User: The target is human ENPP4: LPPKLLLVSFDGFRADYLKNYEFPHLQNFIKEGVLVEHVKNVFITKTFPNHYSIVTGLYEESHGIVANSMYDAVTKKHFSDSNDKDPFWWNEAVPIWVTNQLQENRSSAAAMWPGTDVPIHDTISSYFMNYNSSVSFEERLNNITMWLNNSNPPVTFATLYWEEPDASGHKYGPEDKENMSRVLKKIDDLIGDLVQRLKMLGLWENLNVIITSDHGMTQCSQDRLINLDSCIDHSYYTLIDLSPVAAILPKINRTEVYNKLKNCSPHMNVYLKEDIPNRFYYQHNDRIQPIILVADEGWTIVLNESSQKLGDHGYDNSLPSMHPFLAAHGPAFHKGYKHSTINIVDIYPMMCHILGLKPHPNNGTFGHTKCLLVDQWCI

The starting nanobody is: EVQLVESGGGVVQPGRSLRLSCAASGFTFSRYAMHWVRQAPGKGLEWIGNIHHSGSTYYNPSLKSLVTISRDDSTNTLYLQMNSLRAEDTAIYYCARDYWGEARTSFFDYWGKGTLVTVSS

Backbone model:
Amino acid sequence: LPPKLLLVSFDGFRADYLKNYEFPHLQNFIKEGVLVEHVKNVFITKTFPNHYSIVTGLYEESHGIVANSMYDAVTKKHFSDSNDKDPFWWNEAVPIWVTNQLQENRSSAAAMWPGTDVPIHDTISSYFMNYNSSVSFEERLNNITMWLNNSNPPVTFATLYWEEPDASGHKYGPEDKENMSRVLKKIDDLIGDLVQRLKMLGLWENLNVIITSDHGMTQCSQDRLINLDSCIDHSYYTLIDLSPVAAILPKINRTEVYNKLKNCSPHMNVYLKEDIPNRFYYQHNDRIQPIILVADEGWTIVLNESSQKLGDHGYDNSLPSMHPFLAAHGPAFHKGYKHSTINIVDIYPMMCHILGLKPHPNNGTFGHTKCLLVDQWCI
Amino acid sequence: EVQLVESGGGVVQPGRSLRLSCAASGFTFSRYAMHWVRQAPGKGLEWIGNIHHSGSTYYNPSLKSLVTISRDDSTNTLYLQMNSLRAEDTAIYYCARDYWGEARTSFFDYWGKGTLVTVSS
């Protein structure tokens, strides 16, 4: 029988929440499996880019989902959370569910993972849900387990996405212990429900399960605002994305726009595209705008207004506050093993190995995850 | 100070139409995407749709044929047109300001207090 894998994301689950809050169900999951304490994600540390990096093994410049808000000047196409269905945006890479279901006698299933309701290279996940944030975790779990248990050809790769703790992290901020404790307890209960449901259906012993996230969350404040309108008249540029990484398409000479912005705030770095630090791997795609503004951690770029953001993400991917974790359990994984750090792009070649798939060219390093796997010599 | 004030709710007979308004102040309305969200009695929040600052609209697929969202940037007003109303459309209807560039979040940074629509014969 081909190995099976369920990939689960809880959006915005900051790595150090595991140390700072109680997770009896997740800790039991980890105790019988593996933990990676920090996953270094891709810049920018936003939802769509990092979810696509997990499933392609590619940096954003290579897979083309370079932000949650994008603009293509040639086609005049615009990408946003509400306008994410055009395959044009997704076709610069091949995600693992496409590769998986093109194998003989295999299907893929998806409950809300970004991109899974889009036909990519004319291939859409064999079973999927159209994105709808109103659908409960229970319903998403019911669909995934039904498809894992009752499909022909069998579902061998499945994804499950949940919006918390990201939504609450934005609302309360990660430093609000009372509210975040309540939110994270609910998430731990959902993890308990997931494990219990898999056991009750007889899936637990032969299913590999990865629980991970796309990014963390940092505290914001009304004392840490960068007023973009005070630095530059909005008529000089088209705004493609705002905070904490603003994407600026100049309407006048690029150097003039850069000069107006470069001294706007000591809490913001201003980059011409060619000057973006090489460590970001965030330069070689036409969807990356000619000027980007990168706020310091905890600072918010605003349009001459106050912000109700108490938490945010999107900052420099070297920041520990931006890093998620990865936990895994199943026949492919060791029991009780902890690992300090991997890169988020490393998850893809590991998943391909578990599923017996030939990975497409990617930026991951299989050697970084070998020690998690029972079938590998870990030196 | 950012404020959003909904109006136009009330009791309406099934099969009729209703237009809700949301008056915005305290920010540059024309630069933000705006959303409509509703909450039926005893239910969770249901996203209705949004209108981008460019004027493009996007809707909850289950409601797409029943609603139209529009905006008038000269009066800072957001609109929701609802047609062929049914009893299940009874809800508190909220307008909300988009969180600029976020994805897959149910958080919007400013909300109105809502306006009640009751569909009843």

Model: All structures and binding outcomes here are predictions, with no affinity measurements behind them.

User: Numbering each chain sequentially, what does His52→Tyr + His53→Ser do in the binder's CDR2?

Model: Predicted affinity increases, so this design becomes the parent sequence, the basis for further swaps and comparisons. Tyr52 keeps histidine's contact with target His78 and adds a hydrogen bond to target Ser80, plausibly through its longer reach. Neither residue at 53 makes steady contact, though the swaps are not tested separately.

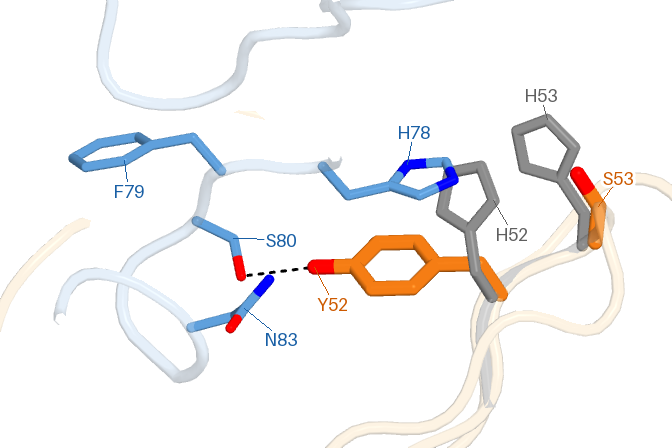
His52→Tyr + His53→Ser near target His78 and Ser80, with old side chains gray, new ones orange and target residues blue. In every panel, a dashed line is a polar contact in that particular model; a bond that most other predictions lack is treated as absent in the text.

User: What about Thr28→Gln + Arg104→Trp + Tyr110→Lys?

Model: This is expected to reduce affinity, and the parent sequence stays. Gln28 hydrogen-bonds to target His234, and position 110 remains peripheral. Trp104 touches more hydrophobic surface but gives up arginine's salt bridges to target Asp81 and Asp84, a likely cost. Binder Gly101 also loses its backbone hydrogen bonds.

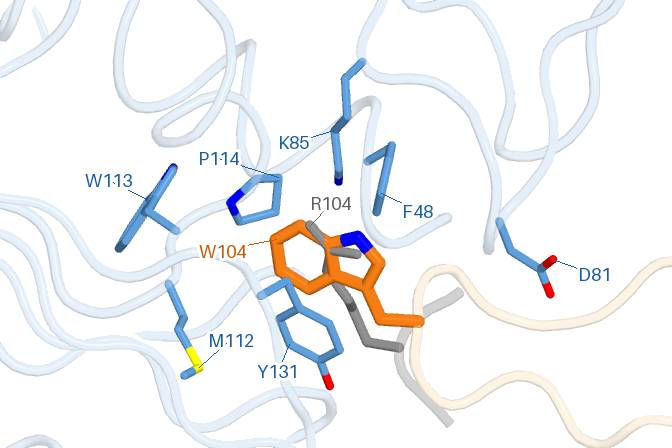
Arg104→Trp among target Phe48, Asp81 and Tyr131.

User: And Thr28→Asp + Ser53→His + Ser54→Thr + Gly55→Asp + Asp98→His?

Model: Together they are predicted to stabilize the complex, and all carry forward. His53 gains a hydrogen bond to the target's Leu239 backbone. Thr54 keeps serine's bond to target His78 and, with its extra methyl, nestles against that residue and Tyr71. The other three make little or no contact, but no single swap can take the credit.

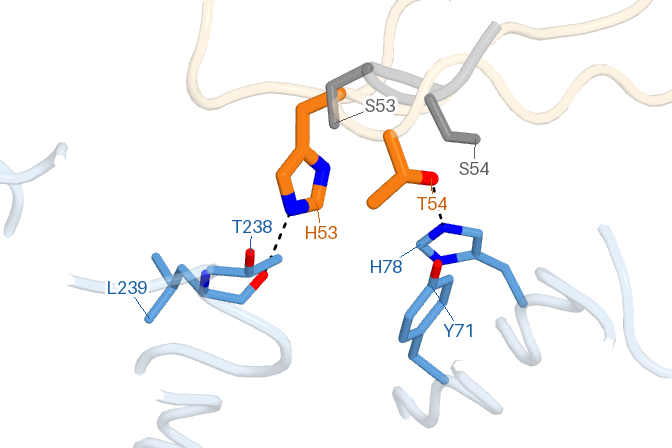
Ser53→His + Ser54→Thr beside target Tyr71, His78 and Leu239.

User: How does Asp28→Thr + His53→Pro fare?

Model: It is slightly inferior by the score and is dropped. Position 28 only grazes target His234 either way. Proline cannot donate histidine's hydrogen bond to target Leu239, which may explain the dip.

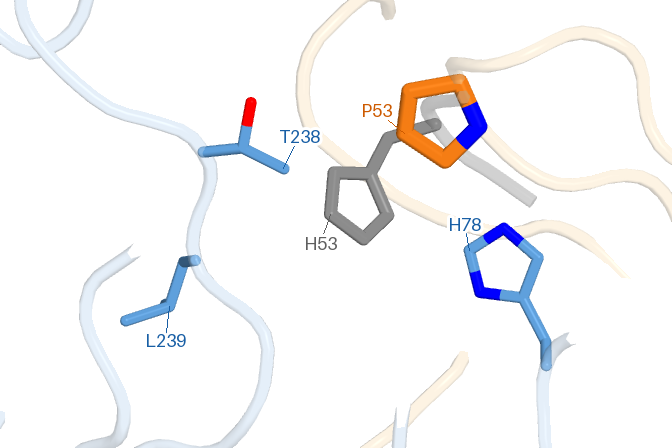
His53→Pro near target Thr238 and Leu239.

User: What does Thr54→Asp do alone?

Model: Predicted affinity is about the same, so Thr54 stays. Aspartate preserves the hydrogen bond to target His78 but loses the snug fit against it and Tyr71. New contacts from binder Trp47 may compensate.

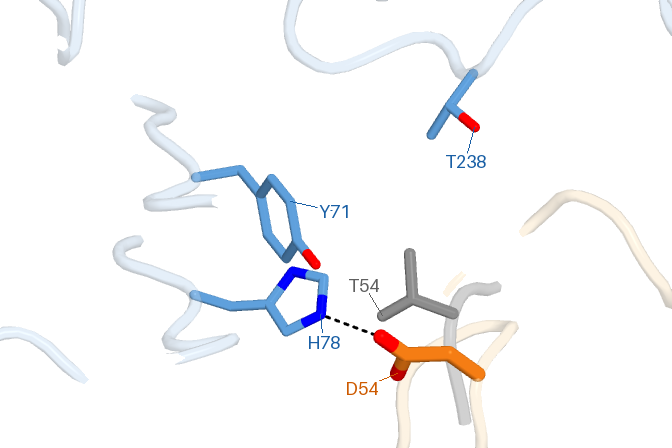
Thr54→Asp beside target Tyr71 and His78.

User: And Thr54→Asp + Phe107→Ala?

Model: The design is level by the score and is not kept. Asp54 still bonds to target His78, while Ala107 hardly reaches target Asp81, where phenylalanine rests. The ring therefore seems dispensable.

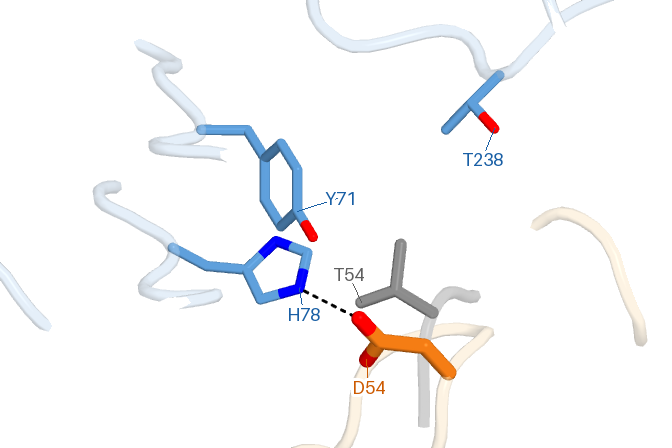
Thr54→Asp with target Tyr71, His78 and Thr238.

User: What happens with Tyr99→Val in CDR3?

Model: Predicted affinity increases slightly, and Val99 joins the parent sequence. Tyrosine leans on target Lys309, whereas valine has no stable partner. Binder Asn50 and Phe107 gain contacts with target Ser82, so the benefit may be indirect; the local contacts do not explain it.

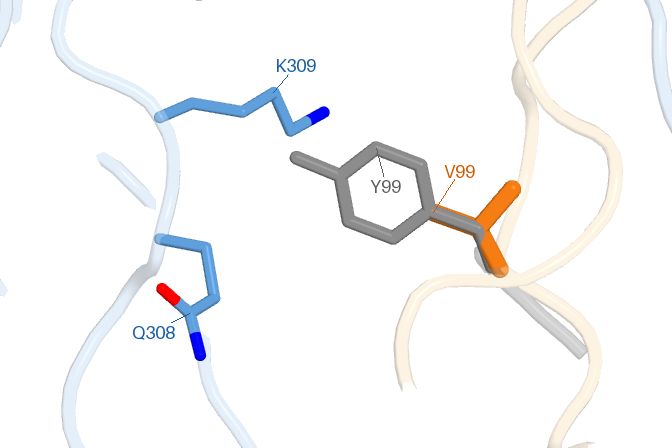
Tyr99→Val near target Gln308 and Lys309.

User: How about Asp28→Ser + Ser56→Gln?

Model: No real affinity change is expected, and neither swap is retained. Ser28 removes a negative charge near target Asp229. Gln56 trades serine's hydrogen bond to the target's Lys76 backbone for contact with target His78. These gains and losses may cancel.

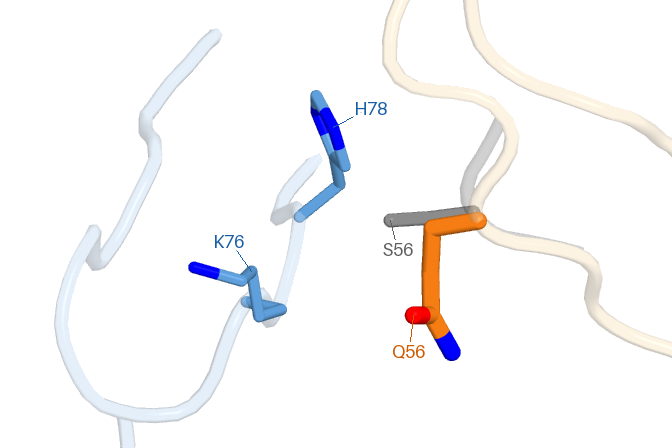
Ser56→Gln beside target Lys76 and His78.

User: And Thr54→Asp + Val99→Ile?

Model: Predicted stability is essentially unchanged, so the parent sequence stands. Asp54 keeps only the hydrogen bond to target His78, and isoleucine, although larger than valine, finds no lasting contact either.

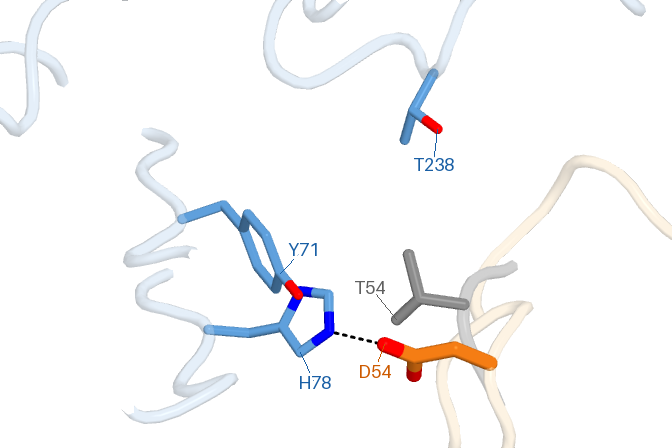
Thr54→Asp near target Tyr71 and His78.

User: What comes of Asp28→Thr + Phe107→Ser?

Model: This design roughly ties by the score and is set aside. Thr28 removes the like-charge pairing with target Asp229. Ser107 replaces the ring's contacts with target Asp81 and Ser82 by a hydrogen bond to Asp81, apparently a fair exchange on this polar patch.

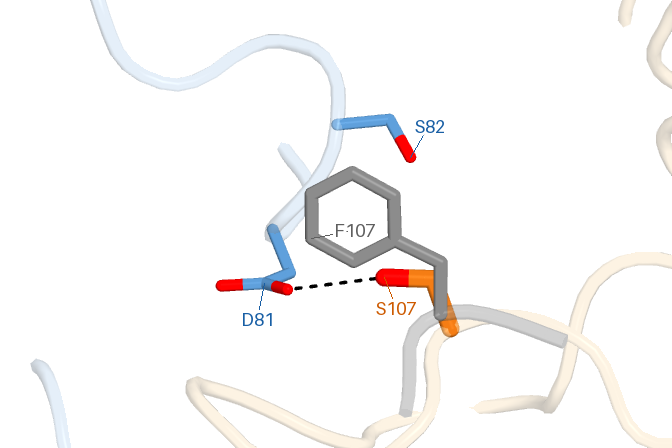
Phe107→Ser beside target Asp81 and Ser82.

User: What about Thr54→Asp alone, now that Val99 is present?

Model: Predicted affinity again holds steady, and threonine remains. The bond to target His78 survives, while contact with target Tyr71 goes. Elsewhere, binder Trp100 gains a hydrogen bond to the target's Leu239 backbone, and binder Tyr32 loses one to target Glu305.

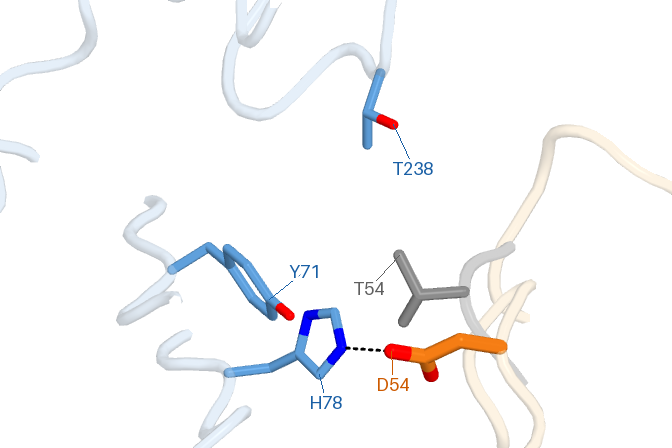
Thr54→Asp alongside target Tyr71, His78 and Thr238.

User: And Asp28→Thr + Ser30→His + Val99→Tyr?

Model: These are predicted to destabilize the complex slightly and are discarded. Thr28 has no steady partner, His30 sits more closely against target His234 than serine does, and Tyr99 regains target Lys309. The added contacts do not explain the decline, but it agrees with the earlier preference for Val99.

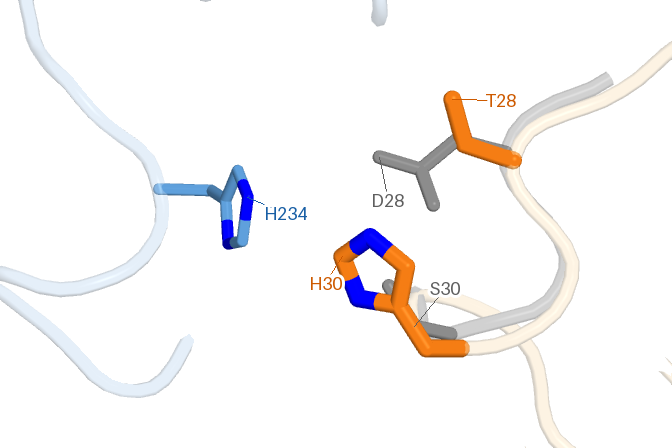
Asp28→Thr + Ser30→His near target His234.

User: How does Thr54→Asp + Phe107→Ser do?

Model: The pair is expected to enhance affinity slightly, and both enter the parent sequence. Each gives up close packing, leaving Asp54 hydrogen-bonded to target His78 and Ser107 newly bonded to target Asp81. Binder His53 also settles against target Thr238. Earlier designs containing either swap are neutral, so the small gain may depend on the combination.

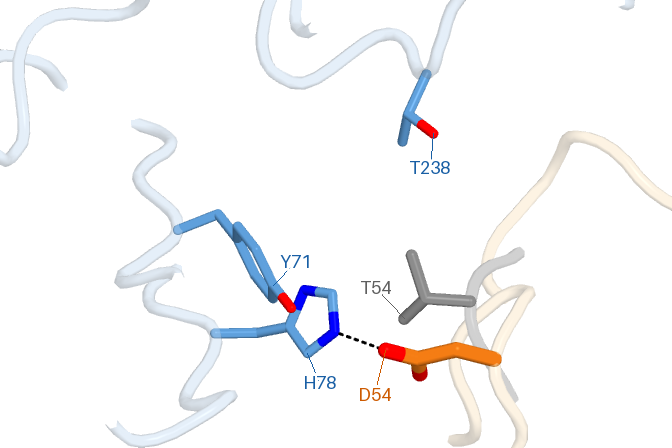
Thr54→Asp next to target Tyr71, His78 and Thr238.

User: What about Arg104→Tyr + Ser107→Lys + Asp109→Ser?

Model: Predicted affinity decreases sharply, and the parent sequence is kept. Tyr104 retains arginine's aromatic neighbours and hydrogen-bonds to target Asp84, but cannot form the salt bridges to Asp81 and Asp84. Lys107 loses serine's bond to target Asp81, while Ser109 removes a like charge near target Glu305. As with Trp104, losing the charge pairing is a plausible cause, although neither design isolates it.

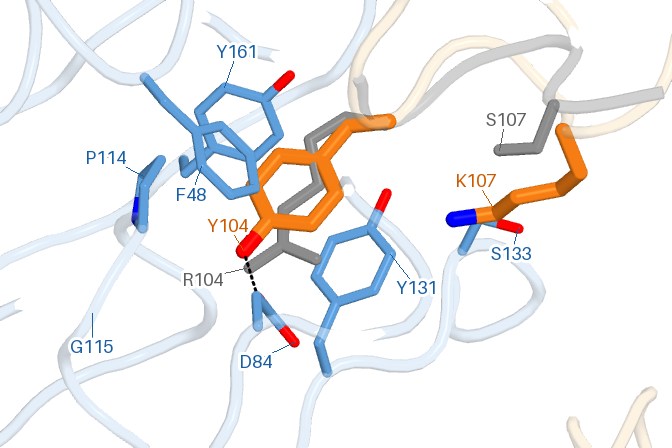
Arg104→Tyr + Ser107→Lys among target Phe48, Asp84, Tyr131 and Ser133.

User: Which design is best overall?

Model: The one carrying Thr28→Asp + His52→Tyr + Ser54→Asp + Gly55→Asp + Asp98→His + Tyr99→Val + Phe107→Ser, which is far superior to the start by the score: EVQLVESGGGVVQPGRSLRLSCAASGFDFSRYAMHWVRQAPGKGLEWIGNIYHDDSTYYNPSLKSLVTISRDDSTNTLYLQMNSLRAEDTAIYYCARHVWGEARTSSFDYWGKGTLVTVSS

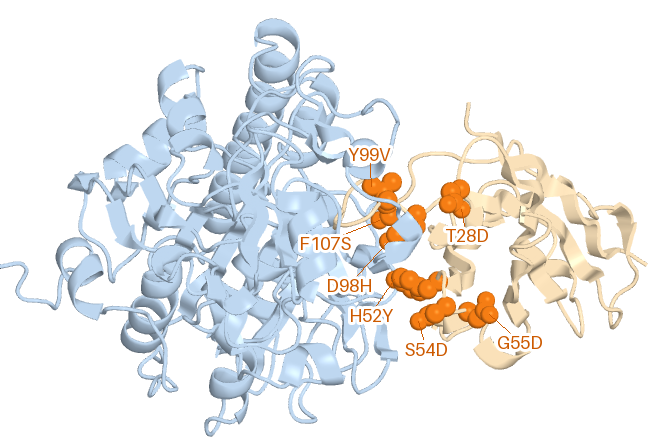
The final complex, with the target pale blue, the binder pale orange and side chains that differ from the start as orange spheres.

User: What does this target want from a binder?

Model: The predictions favor a CDR3 with arginine at 104, lying against target Phe48, Tyr131 and Tyr161 while pairing with Asp81 and Asp84. Binder Trp100 covers target Leu239 and Leu242, binder Gly101 supplies backbone hydrogen bonds, and binder Arg31 pairs with target Asp229, though none of these three is varied.

In CDR2, they favor Tyr52 reaching target Ser80, histidine at 53, and a small hydrogen-bonding residue at 54 facing target His78. Valine or isoleucine suits binder position 99, and serine suffices at 107.

They argue against uncharged aromatics at 104 and, more mildly, proline at 53, both judged only alongside other swaps. Tyrosine at 99 is also slightly disfavored, even though it touches more of the target than valine does.